Interviewer: A loop phenylalanine stands out in this site on the target, an Imm1 family immunity protein from Plantactinospora. Here is the target: MTGKVTAYYLHEHGDGPVVVRTPGEMDRLIDDLLTQPFDNSVCTMYSSARPDRPNGFPDHEFAVAVNLEDAVGGLWFTGDGASWYTLGGPSRHDQVFYYYMESERDFPHDSEIPLDLVRQAAQEFLVTGGQRPTCVSWQRMPPSDLA

And the starting minibinder, 71 residues long: MIKFEDKKPFFNTEELQELLEYFKKLSYEEKVELFKEFAKFIEKNKDKIDPYRLKLMKQALKEMAEDIEKD

What meets that phenylalanine?

Designer: Target Phe57 lies against binder Leu16, Leu20, Leu56 and Gln59. All structures and binding changes here are computed, not measured.

Interviewer: What does T13I/D50N do, in the binder's first helix and a loop?

Designer: It is predicted to be damaging. Ile13 keeps threonine's contact with target Pro58 and adds Glu61. Asn50 still hydrogen-bonds to target Tyr100, but trades Gly14 for His11, while binder Pro51 leaves target Asp15. Either the added bulk or the lost charge could be responsible.

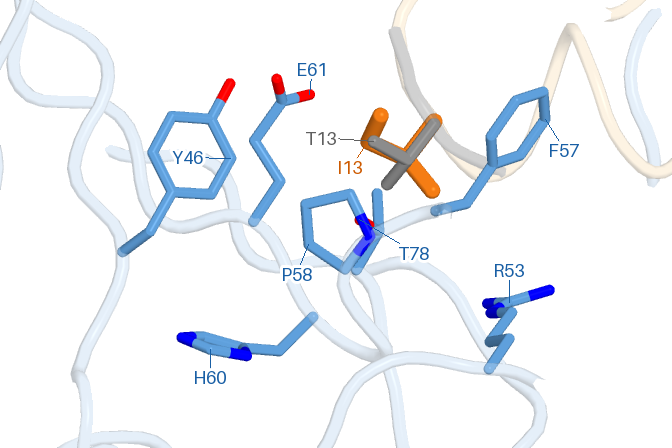
T13I near target Pro58 and Glu61, with the old side chain gray, the new one orange and target residues blue. These views use one predicted model apiece and draw its polar contacts as dashes; the discussion ignores those that don't recur across predictions.

Interviewer: And L56K, in the third helix?

Designer: The prediction is damaging. Leucine covers target Phe57 and Pro58; lysine keeps Phe57 and bonds to the Gly56 backbone, but loses Pro58. A charge probably suits this nonpolar patch poorly.

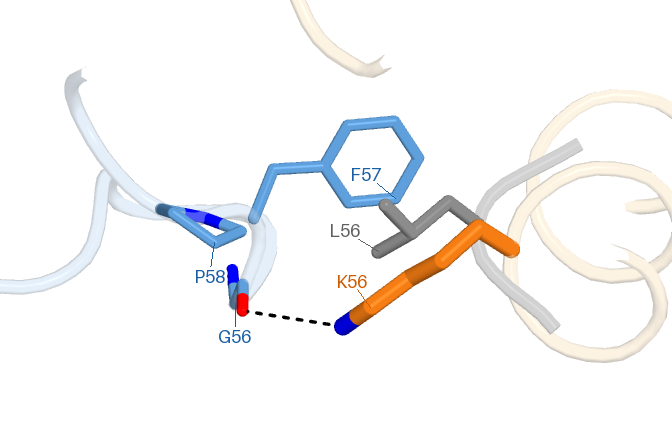
L56K beside target Gly56, Phe57 and Pro58.

Interviewer: R53H, on the same helix?

Designer: This is predicted to be damaging. Histidine keeps the hydrogen bond to target Tyr46 and touches Tyr100, but arginine's salt bridge to Glu61 becomes a hydrogen bond. Binder Lys8 also loses target Asp106. Those lost charge pairs may matter in this setting.

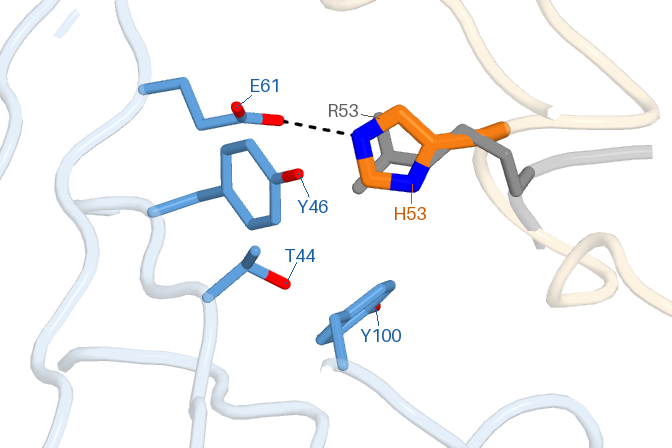
R53H among target Tyr46, Glu61 and Tyr100.

Interviewer: What about Q17Y, in the first helix?

Designer: A damaging mutation, by the prediction. Tyrosine rests against target Arg53 as glutamine does, but drops the hydrogen bond to Asn55. Binder Tyr22 also leaves the target's tail, so the ring may shift the helix.

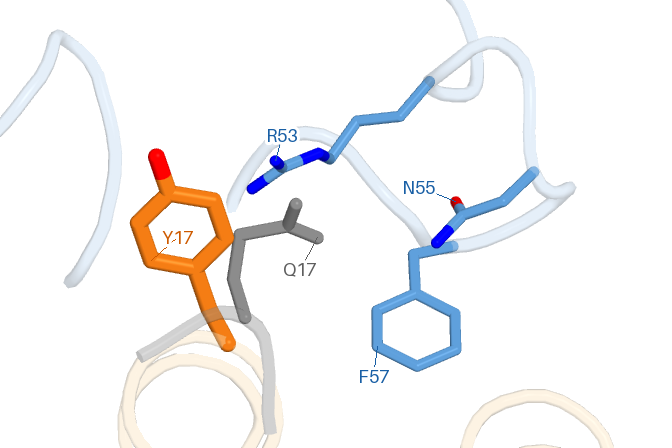
Q17Y near target Arg53 and Asn55.

Interviewer: How does E15A/D47G fare, in the first and second helices?

Designer: It is predicted to be severely damaging. Alanine removes Glu15's salt bridge with target Arg105. Asp47 only grazes target His11, but glycine could loosen its helix. Neither mutation is isolated.

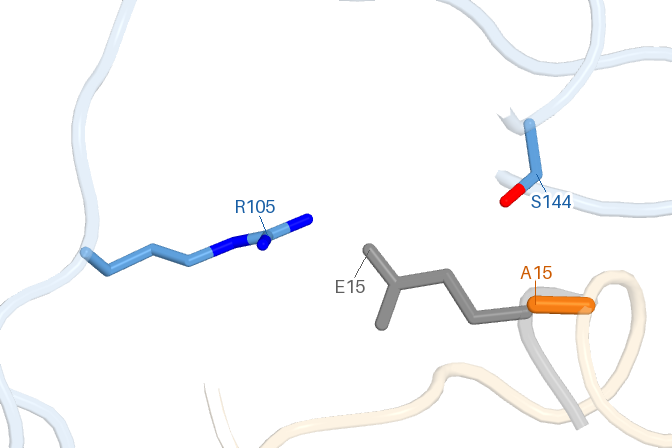
E15A near target Arg105 and Ser144.

Interviewer: And Q59L, in the third helix?

Designer: That is predicted to be advantageous, and becomes the baseline. Glutamine touches target Phe57; leucine covers both Phe57 and Gly56. A nonpolar side chain probably shields the ring better than an amide does.

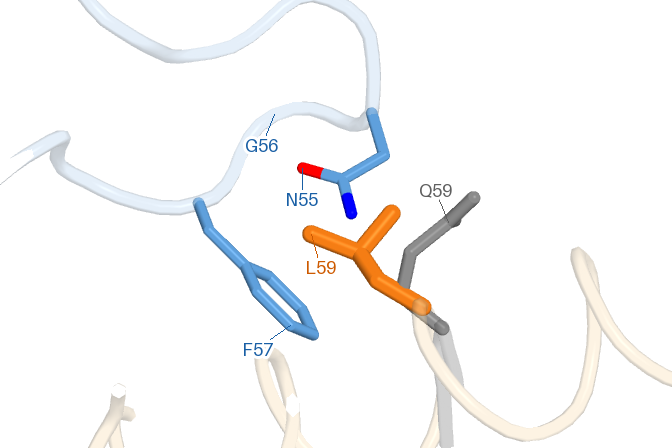
Q59L beside target Gly56 and Phe57.

Interviewer: What happens with E18S, in the first helix?

Designer: The prediction is advantageous, so it joins Leu59 in the baseline. Glu18 hydrogen-bonds to target Ser144, whereas serine only brushes that region. Binder Glu14 takes over the bonds to Ser144, suggesting that the shorter side chain makes room for its neighbour.

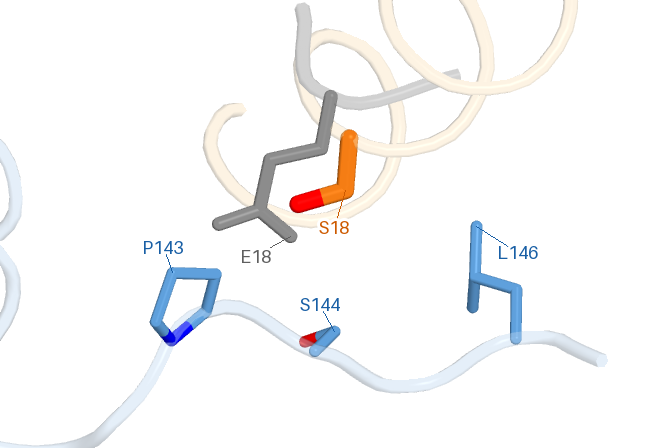
E18S near target Pro143, Ser144 and Leu146.

Interviewer: What of T13V/R53H?

Designer: Together they are predicted to be advantageous, and both are carried forward. Valine, shaped like threonine but nonpolar, keeps the packing and backbone hydrogen bond with target Glu61. His53 gives up the Glu61 salt bridge, but touches target Tyr8 and bonds to Tyr46 and Tyr100. Since R53H alone is predicted to hurt the starting design, either valine outweighs it or histidine fits the altered baseline better.

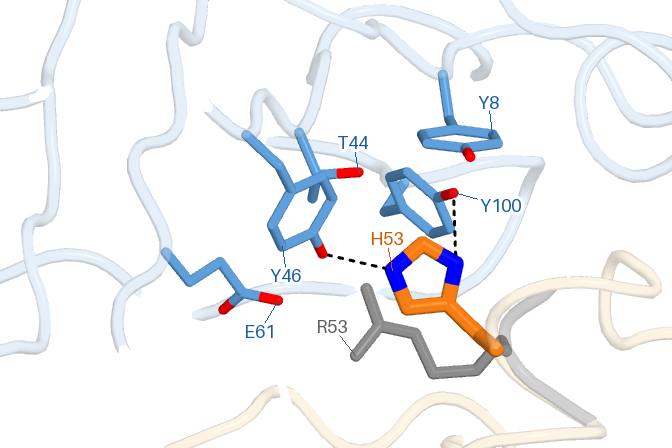
R53H among target Tyr8, Tyr46, Glu61 and Tyr100.

Interviewer: And I2V/Q17M, at the N-terminus and in the first helix?

Designer: The pair is predicted to be tolerated, leaving the baseline unchanged. Valine meets target Leu146 as isoleucine does. Gln17 now hardly reaches target Arg53, and methionine's closer contact brings no evident gain.

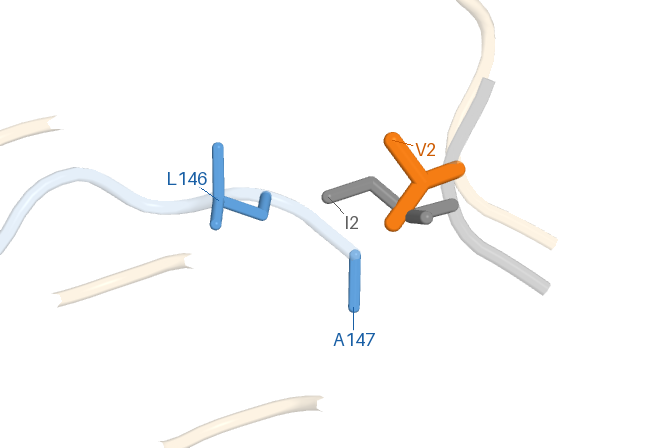
I2V beside target Leu146 and Ala147.

Interviewer: What about F10I, in the loop before that helix?

Designer: Tolerated, according to the prediction, though not adopted. Phenylalanine lies against target Trp76, Tyr100 and Arg105. Isoleucine loses Trp76 but keeps Tyr100 and a backbone bond to Arg105, while binder Lys7 reaches target Leu146. A ring seems optional here.

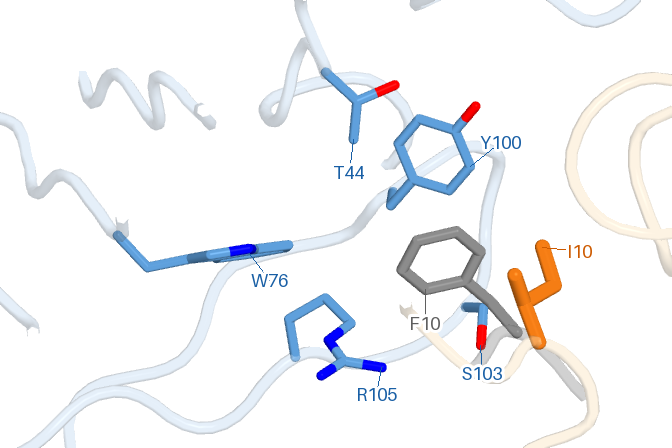
F10I among target Trp76, Tyr100 and Arg105.

Interviewer: And F10I/Y52F, which also alters the third helix?

Designer: This variant is also predicted to be tolerated, and the baseline stays. Ile10 behaves as before, and Phe52 sits against target Tyr8 and Tyr46 just as tyrosine does, so the hydroxyl appears dispensable.

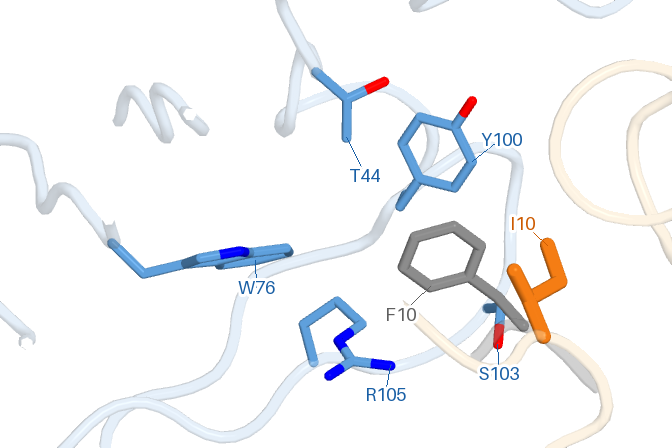
F10I near target Tyr100, Ser103 and Arg105.

Interviewer: What does V13K do?

Designer: It is predicted to be severely damaging. Valine sits against target Glu61, but with lysine no reliable bound arrangement emerges, so there are no contacts to compare. A long, charged side chain may not fit, even near an acid.

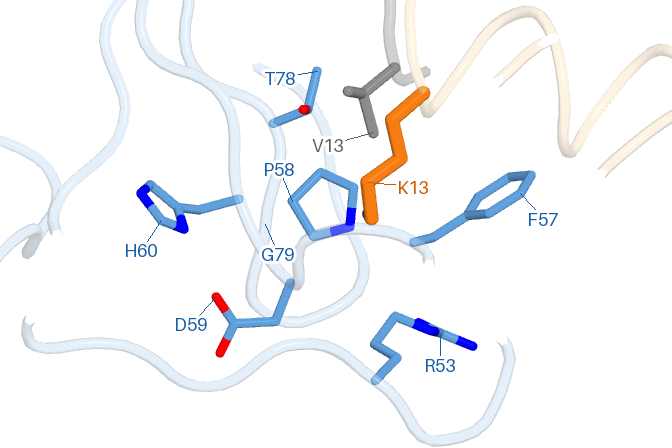
V13K near target Pro58, His60 and Thr78.

Interviewer: How about Y52W?

Designer: Tryptophan is predicted to be damaging. It keeps target Tyr8 and Tyr46, bonds to the latter and reaches Pro58. However, binder His53 loses target Tyr8 and Asp50 loses Gly14, so the larger ring may displace its neighbours.

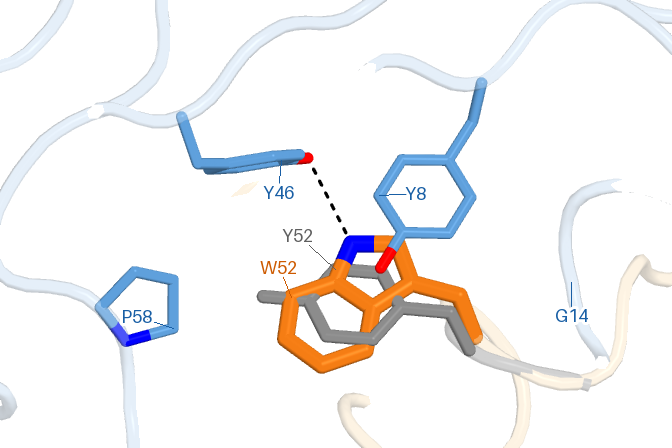
Y52W among target Tyr8, Tyr46 and Pro58.

Interviewer: And I2Y?

Designer: The prediction is that it is tolerated, with no change of baseline. Tyrosine touches target Leu146 like isoleucine and valine, suggesting little selectivity for shape at this edge.

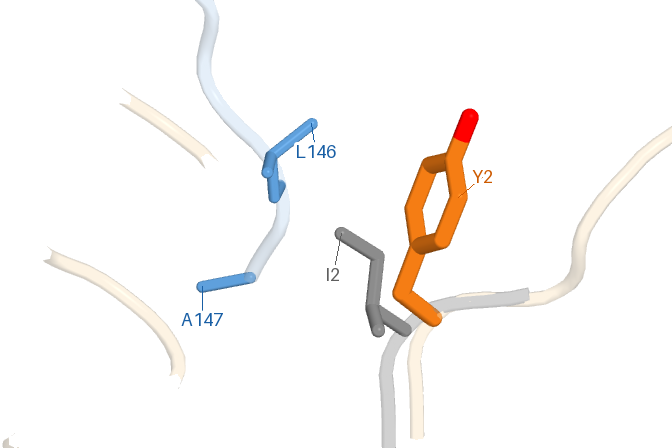
I2Y beside target Leu146 and Ala147.

Interviewer: What about Y52M?

Designer: Methionine is predicted to be severely damaging. It still touches target Tyr8 and Tyr46, so the local contacts do not explain the drop. A flexible chain may anchor less firmly than a flat ring; farther off, binder Lys8, Pro9 and Phe10 each lose contacts.

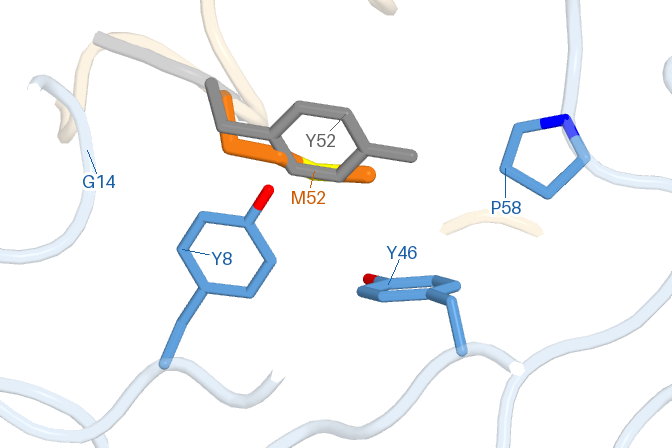
Y52M between target Tyr8 and Tyr46.

Interviewer: And F10Q/Y52F?

Designer: This is predicted to be severely damaging. Phe52 keeps tyrosine's contacts, but Gln10 retains only target Tyr100, losing Trp76, Arg105 and the backbone bonds. Binder Glu15 also loses its salt bridge. Since Phe52 is tolerated alongside Ile10, the polar glutamine is the likely cause.

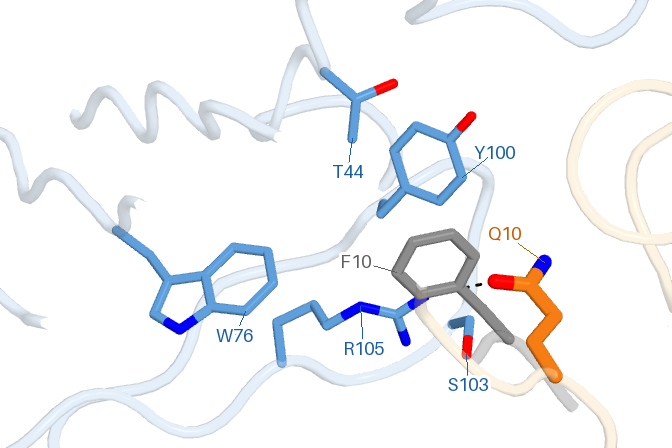
F10Q among target Trp76, Tyr100 and Arg105.

Interviewer: Which design comes out best overall?

Designer: The one carrying T13V/E18S/R53H/Q59L, predicted to bind far better than the start, with a confidently modelled interface: MIKFEDKKPFFNVEELQSLLEYFKKLSYEEKVELFKEFAKFIEKNKDKIDPYHLKLMKLALKEMAEDIEKD

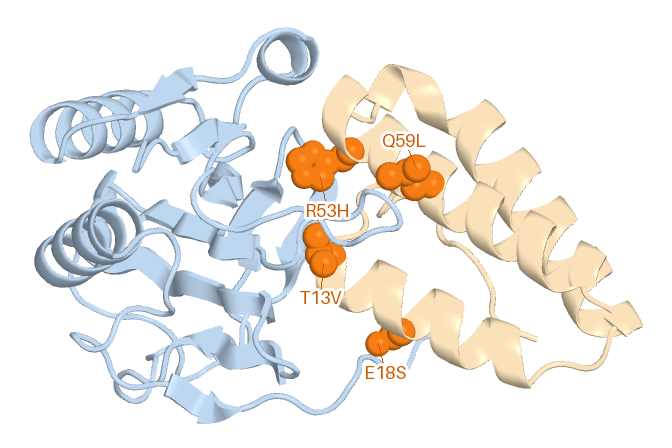
The final complex, with the target pale blue, the binder pale orange and the changed side chains as orange spheres.

Interviewer: So what does this target want from a binder?

Designer: The predictions favor leucines at binder positions 56 and 59, over the target's Gly56 to Pro58 loop. They favor tyrosine or phenylalanine at 52, against target Tyr8 and Tyr46, and a hydrophobic residue at 10, against target Tyr100. Compact valine at 13 does well together with histidine at 53. Serine at 18 appears to let binder Glu14 reach target Ser144, and binder Glu15 seems worth keeping opposite target Arg105. Position 2 is permissive.

They disfavor lysine at 13 or 56, glutamine at 10, tyrosine at 17, and tryptophan or methionine at 52.